The target is a cupin domain-containing protein from Bacillaceae.

Target sequence: MYYVPNSYSYHPHNTVPIYRQSVYSTQNYSFFQPMNRQVPVALTDYGGQPFVVNIHQATLRNDTYRTALWTGSQFQITLMSLNKGEDIGLQMFPDIDVFLHVSQGKGLVQMGKDQNHIDFVRKIDPQTAIIVPAGMWNNIVNVGDGPLKLYSIYAPPNHPIGTIYATKEQAYTADGHG

Starting binder, a 65-residue minibinder: MPEYLKEYDKRLEEAKKKLEKNKDPELRNALHFLKVIRVYLSQENEDDPDVFRIVEELFKKIMSQ

Structure prediction before any mutation:
Amino acid sequence: MYYVPNSYSYHPHNTVPIYRQSVYSTQNYSFFQPMNRQVPVALTDYGGQPFVVNIHQATLRNDTYRTALWTGSQFQITLMSLNKGEDIGLQMFPDIDVFLHVSQGKGLVQMGKDQNHIDFVRKIDPQTAIIVPAGMWNNIVNVGDGPLKLYSIYAPPNHPIGTIYATKEQAYTADGHG
Amino acid sequence: MPEYLKEYDKRLEEAKKKLEKNKDPELRNALHFLKVIRVYLSQENEDDPDVFRIVEELFKKIMSQ
Repeated sequence: MYYVPNSYSYHPHNTVPIYRQSVYSTQNYSFFQPMNRQVPVALTDYGGQPFVVNIHQATLRNDTYRTALWTGSQFQITLMSLNKGEDIGLQMFPDIDVFLHVSQGKGLVQMGKDQNHIDFVRKIDPQTAIIVPAGMWNNIVNVGDGPLKLYSIYAPPNHPIGTIYATKEQAYTADGHG
Repeated sequence: MPEYLKEYDKRLEEAKKKLEKNKDPELRNALHFLKVIRVYLSQENEDDPDVFRIVEELFKKIMSQ
């Protein structure tokens, strides 16, 4: 059967060396606590490298307006946090599809083919996926009483690799939109 | 058109006039949110308590100027 897992990739053999090797200085075993006590993944752009992350937790940990988390050749993942009363701003990407997923908060998404007639508006809350096709005017508005936290996927990539905008103002100063 | 939307539209016109020459970004943003919410209410969701609470907060913010 072709679905035979690589027994070495997730089995205890690697755990033993971690505990005993290298040693570990005299405190190794306690310094290399069991893998169930993982250090949170740093929120930085990992480029196009292979990458595994709890995206929900990464999104919740992000306090910046936008942080690029992974930028490859085909798509880019970013983390976003919108302050209470903040929106991204109405925008349109003629050749980029955007996927967004809400991890925390309450908002409204608006979409339309004509910037002067936005007739598709829906409530968004945790576990909501938002699909914005290329050419669609869109905006996301935080109508909750706390941060609206999302992650986004731009296909193809939209922002420079390594982008970090602490605030909406920084994002708009850098490129004129969010 | 439902009565609550007629009342909403009346309040929205009052808010627009109140802010006609006011360029405060926070107040302009509140008016923008009210316009987005108006579309939301017309399409599916005329009875949403979270939205009603926020609508009242936004109108109060504008009309207290």

All structures and effects on binding described here come from computation, and none has been measured.

The first round tests Q43R, and the variant looks like a worse binder than the starting design in the prediction. Q43, on the binder's second helix, hydrogen-bonds to the backbone of target D119 and V121. With arginine, the complex cannot be modeled with confidence, so the new contacts are unknown. A longer, positive side chain may be awkward near target R122, but this is conjecture. Q43 stays.

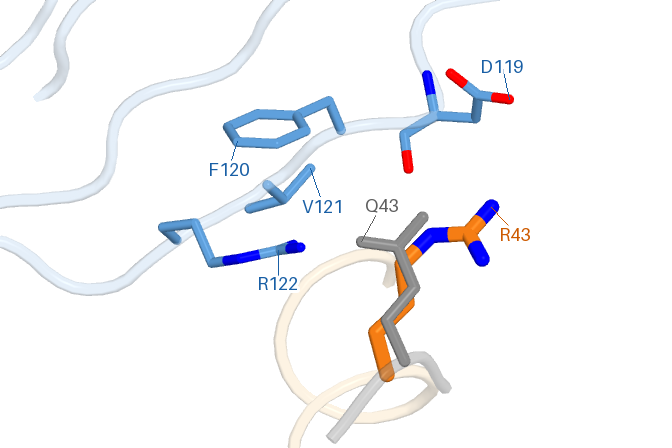
Q43R near target D119, F120, V121 and R122, with the old side chain in gray, the new one in orange and target residues in blue. In every panel, a dashed line is a polar contact in that particular model; a bond that most other predictions lack is treated as absent in the text.

The I54F variant is predicted to bind much more tightly than the running best. On the binder's third helix, I54 reaches only target V143, whereas F54 also lies against G85 and V141. The broad ring probably covers this nonpolar patch more fully, helped by the room that a glycine leaves. Nearby, binder N29 trades its hydrogen bond to the backbone of target G85 for one to D87, and binder F33 withdraws from target G85 and E86. I54F is carried forward.

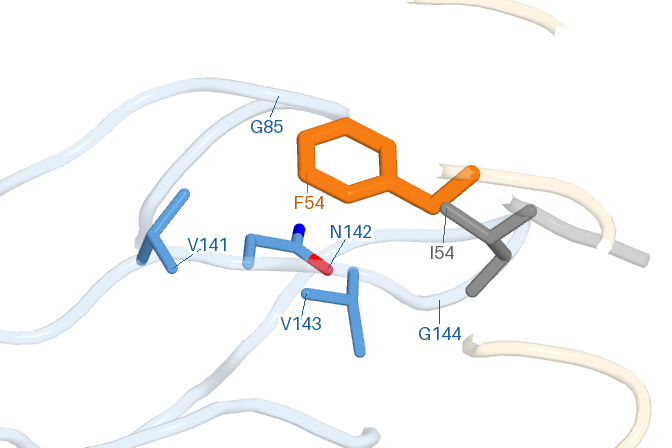
I54F with target G85, V141 and V143 and their neighbors.

The modeled complex suggests that F54M loosens binding greatly relative to the running best. Methionine keeps the contact with target V143 but gives up G85 and V141, and the hydrogen bond from binder N29 to target D87 also disappears. Since both isoleucine and methionine fall short, greasiness alone seems insufficient here, and the flat shape of phenylalanine probably matters. F54 is retained.

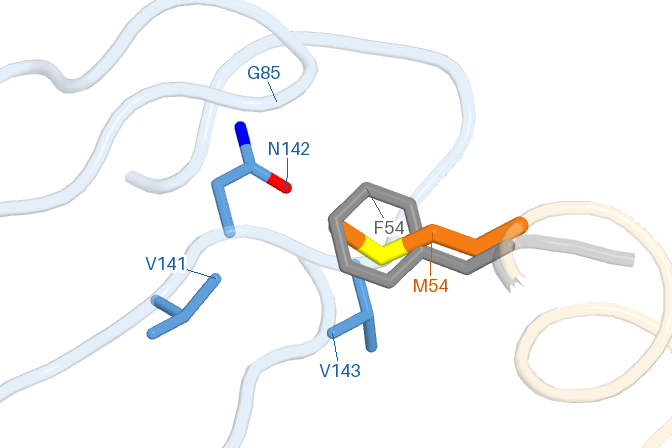
F54M beside target G85, V141, N142 and V143.

The V51A variant is predicted to show weaker binding than the running best. V51, on the binder's third helix, only grazes target V143, and alanine makes no lasting contact. A salt bridge from binder D48 to target K106 is lost, as is the bond from binder Q43 to the backbone of target D119. Valine may help by supporting the surrounding side chains, and it is kept.

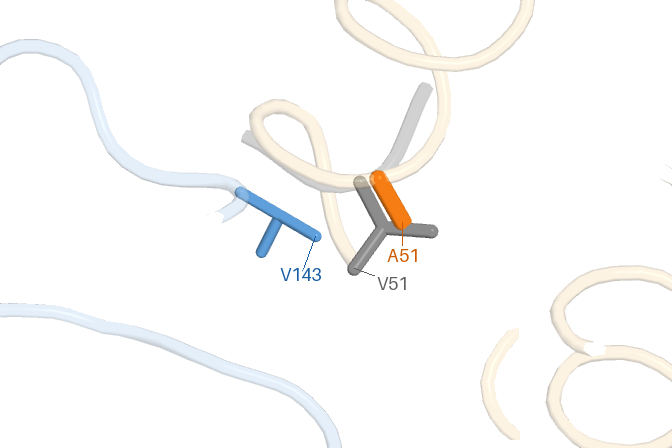
V51A near target V143.

The next round combines Q43S+D50H, which looks like a worse binder than the running best in the model. Binder Q43 bonds to the backbone of target D119 and V121 and also engages F120 and R122, while the shorter serine just brushes R122. On the binder's third helix, D50 forms a salt bridge with target K106. Histidine loses that charge pairing, although it rests against target K106 and G144 and hydrogen-bonds to D145. Either substitution could be responsible, and neither is adopted.

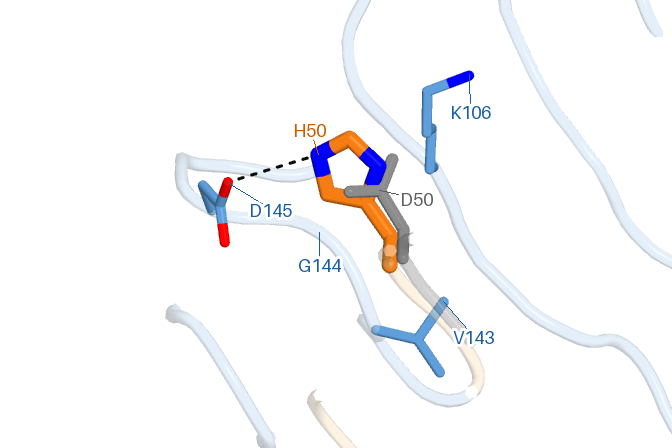
D50H among target K106, V143, G144 and D145.

The V51I variant is expected to bind about as tightly as the running best. The binder's larger side chain extends toward target L108 and K123 as well as V143, but touches each only lightly. Together with the alanine result, this suggests that a branched nonpolar residue is useful at position 51 and that valine is large enough. V51 remains.

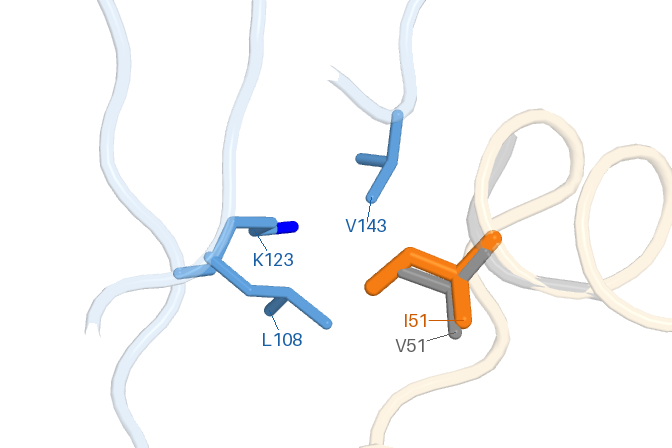
V51I with target L108, K123 and V143.

Modeling suggests that Y40F leaves binding essentially unchanged from the running best. Y40, on the binder's second helix, lies across target L108, V121 and K123. Phenylalanine preserves these contacts and adds R122. The ring therefore appears to do the work, with little contribution from the hydroxyl. Y40 is kept.

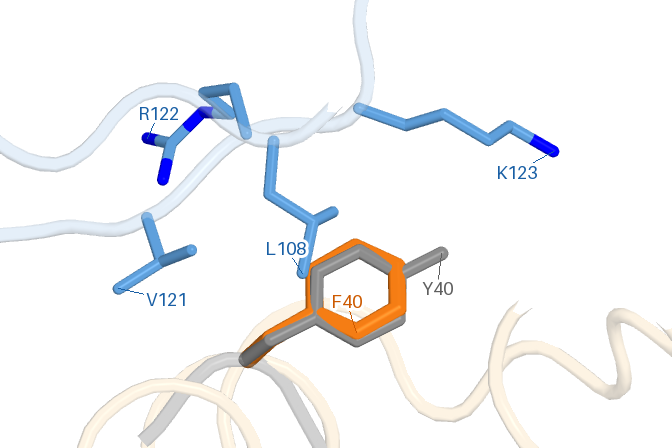
Y40F against target L108, V121, R122 and K123.

The F33Q variant is predicted to bind more strongly than the running best. On the binder's second helix, F33 sits against target D87 and V141. Glutamine still contacts V141 and adds a hydrogen bond to target Q110, so an amide plausibly suits this partly polar site better than a ring does. Elsewhere, binder D50 gains a salt bridge with target K123 and binder V51 settles against target L108, while binder Q43 loses its hold on target D119 and F120. F33Q joins the running best.

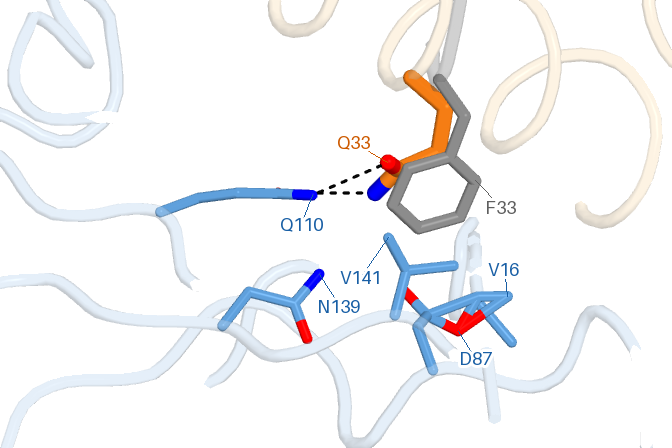
F33Q with target D87, Q110, N139 and V141.

In the prediction, Q43E+F54Y looks like a far worse binder than the running best. Binder position 43 exchanges a hydrogen bond to the backbone of target V121 for a salt bridge with R122. Binder Y54 keeps target V141 and V143 but loses G85, and binder Q33 comes away from V141. The added hydroxyl may keep the ring from seating properly, but its effect cannot be separated from that of Q43E. Both substitutions are dropped.

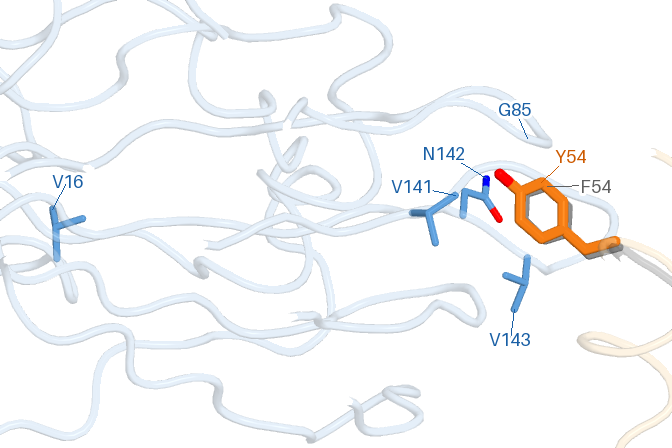
F54Y near target G85, V141, N142 and V143.

The F52R variant is predicted to bind about as tightly as the running best. Although it lies on the binder's third helix close to F54, position 52 makes no sustained contact with the target as either residue. Other contacts shift with no net effect: binder H32 gains a hydrogen bond to target Q110, while binder Y40 and D50 lose their contacts with target K123. F52 stays.

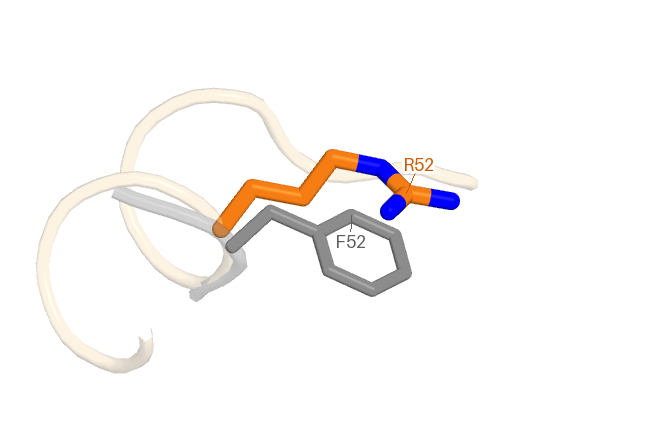
F52R, with no target residue close enough to be drawn.

The modeled complex suggests that E46D does not appreciably change binding relative to the running best. E46, in the loop between the binder's second and third helices, has no steady partner on the target, whereas aspartate forms a salt bridge with target K123. Binder D50 loses its own bridge to that lysine, so the new pairing may simply replace an existing one. E46D is not carried forward.

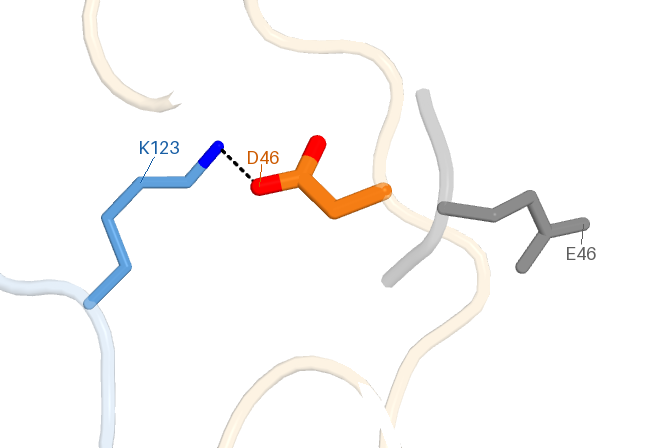
E46D beside target K123.

The Q33M variant is expected to show weaker binding than the running best. Methionine contacts target D87 and V141, as the original phenylalanine does, and lacks the hydrogen bond to target Q110. Binder E46 and D48 gain salt bridges to target K123 and K106, respectively, while binder D50 loses its bridge to K123. The result supports the inference that the polar tip of glutamine matters, and Q33 is retained.

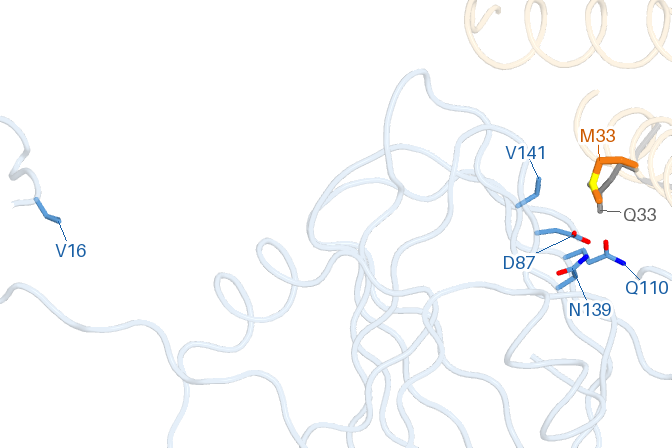
Q33M with target D87, Q110, N139 and V141.

The Q33E variant looks like a worse binder than the running best in the model. Glutamate is nearly the same shape as glutamine, but it places a negative charge close to target D87 and keeps neither the bond to target Q110 nor the contact with V141. Repulsion between the acids is the likely cause, and a new hydrogen bond from binder H32 to Q110 does not appear to compensate. Q33 again stays.

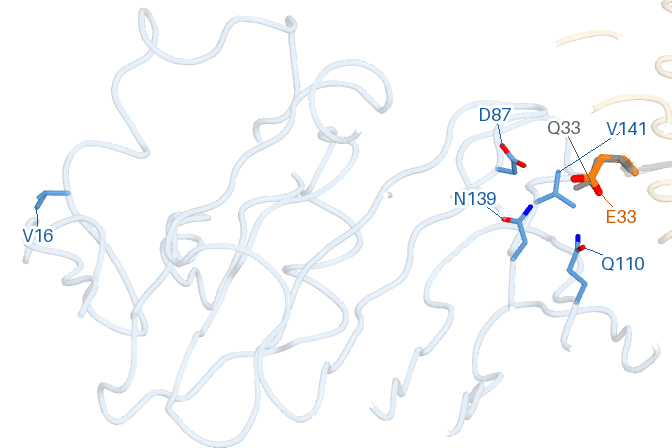
Q33E near target D87, Q110, N139 and V141.

The Q33T variant is predicted to bind much less tightly than the running best. Threonine makes no stable contact with the target, and the binder shifts position, with its V36 leaving target I118 and its V51 leaving target L108. Although neutral and polar, threonine is probably too short to reach target Q110 and V141, and its branching is less favorable in a helix. The substitution is discarded.

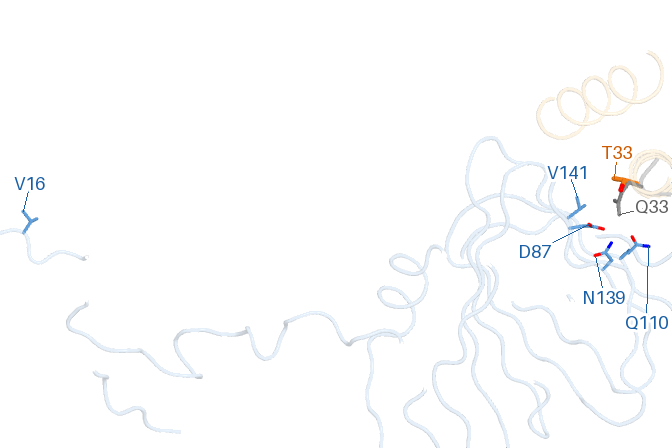
Q33T with target D87, Q110, N139 and V141.

The model suggests that E57K loosens binding compared with the running best. E57, on the binder's third helix, forms a salt bridge with target K84. Lysine removes that attraction and brings two positive charges together, which probably explains the loss. E57 is kept.

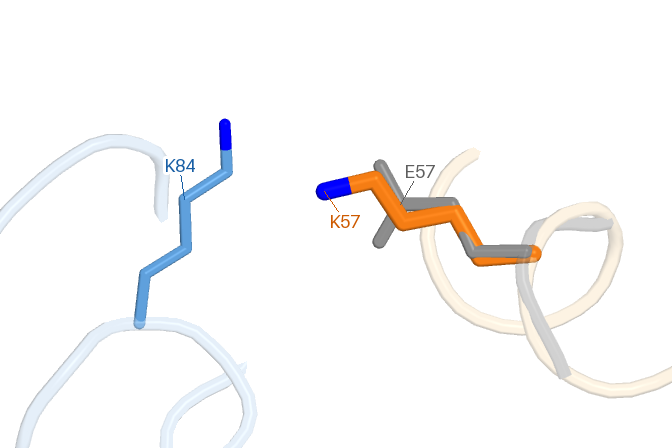
E57K next to target K84.

The H32F+E44G variant is expected to show stronger binding than the running best. On the binder's second helix, H32 only skims target L90, whereas phenylalanine packs against both L90 and I118, nonpolar partners well suited to its ring. Binder loop position 44 has no steady target contact before or after. Binder Q33 gains a hydrogen bond to target D87, and binder Q43 loses its bond to the backbone of target V121. The contacts point toward H32F, but neither substitution is tested alone, and both are carried forward.

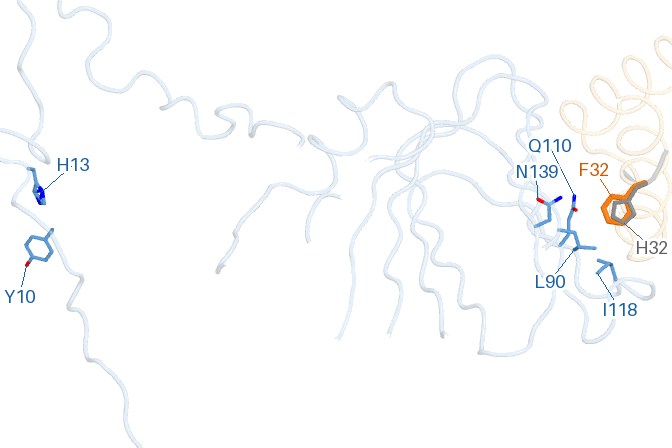
H32F with target L90 and I118 and surrounding residues.

The Y40R variant looks like a worse binder than the running best in the prediction. Arginine keeps the contacts with target L108 and V121 and adds a hydrogen bond to the V121 backbone, but it loses K123. Binder V39 also leaves target D119 and V121, and binder D50 loses its bridge to K123. A positive, flexible side chain is probably a poor replacement for a ring beside target R122 and K123. Y40 is retained.

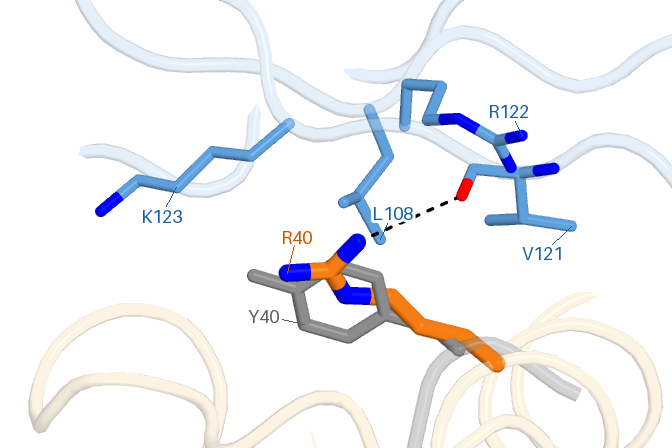
Y40R among target L108, V121, R122 and K123.

The best design overall carries H32F+F33Q+E44G+I54F. It is predicted to bind far better than the starting design, and its interface is modeled with confidence.

Final sequence: MPEYLKEYDKRLEEAKKKLEKNKDPELRNALFQLKVIRVYLSQGNEDDPDVFRFVEELFKKIMSQ

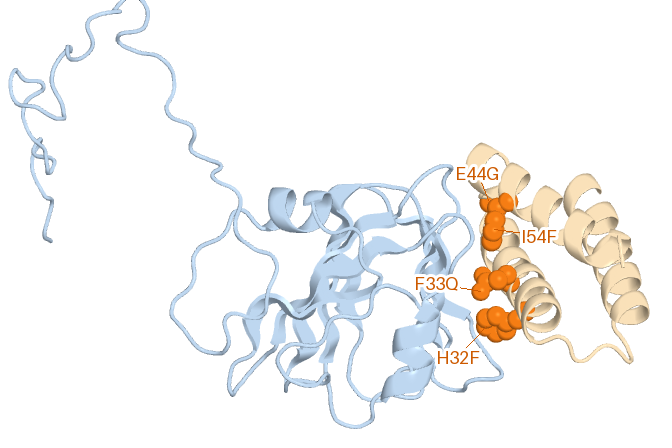
The final complex, with the target in pale blue, the binder in pale orange and side chains that differ from the start as orange spheres.

The predictions favor a binder that covers this target's exposed nonpolar patches with rings. Phenylalanine at binder position 54, over target G85, V141 and V143, gives the largest gain, and isoleucine and methionine do much worse. Position 40 takes tyrosine or phenylalanine against target L108, V121 and K123. Phenylalanine at 32 covers target L90 and I118, though its benefit is seen only together with E44G. Binder V36, I37, V39 and V51 fill in along the target's strands, with valine or isoleucine preferred to alanine at 51.

Around this packing, the predictions favor matched polar groups. Binder position 33 does best with glutamine, which is neutral and long enough to bond to target D87 and Q110, while binder N29 also bonds to D87. Acidic binder residues at 48, 50 and 57 meet target K123, K106 and K84, although a further bridge from position 46 brings no predicted gain. Glutamine is the cautious choice at 43: it is not a steady contact in the final model, but every variant replacing it, alone or in combination, is predicted to fare worse. The predictions argue against positive charge at binder positions 40, 43 and 57, and against an acidic, short or purely nonpolar side chain at 33.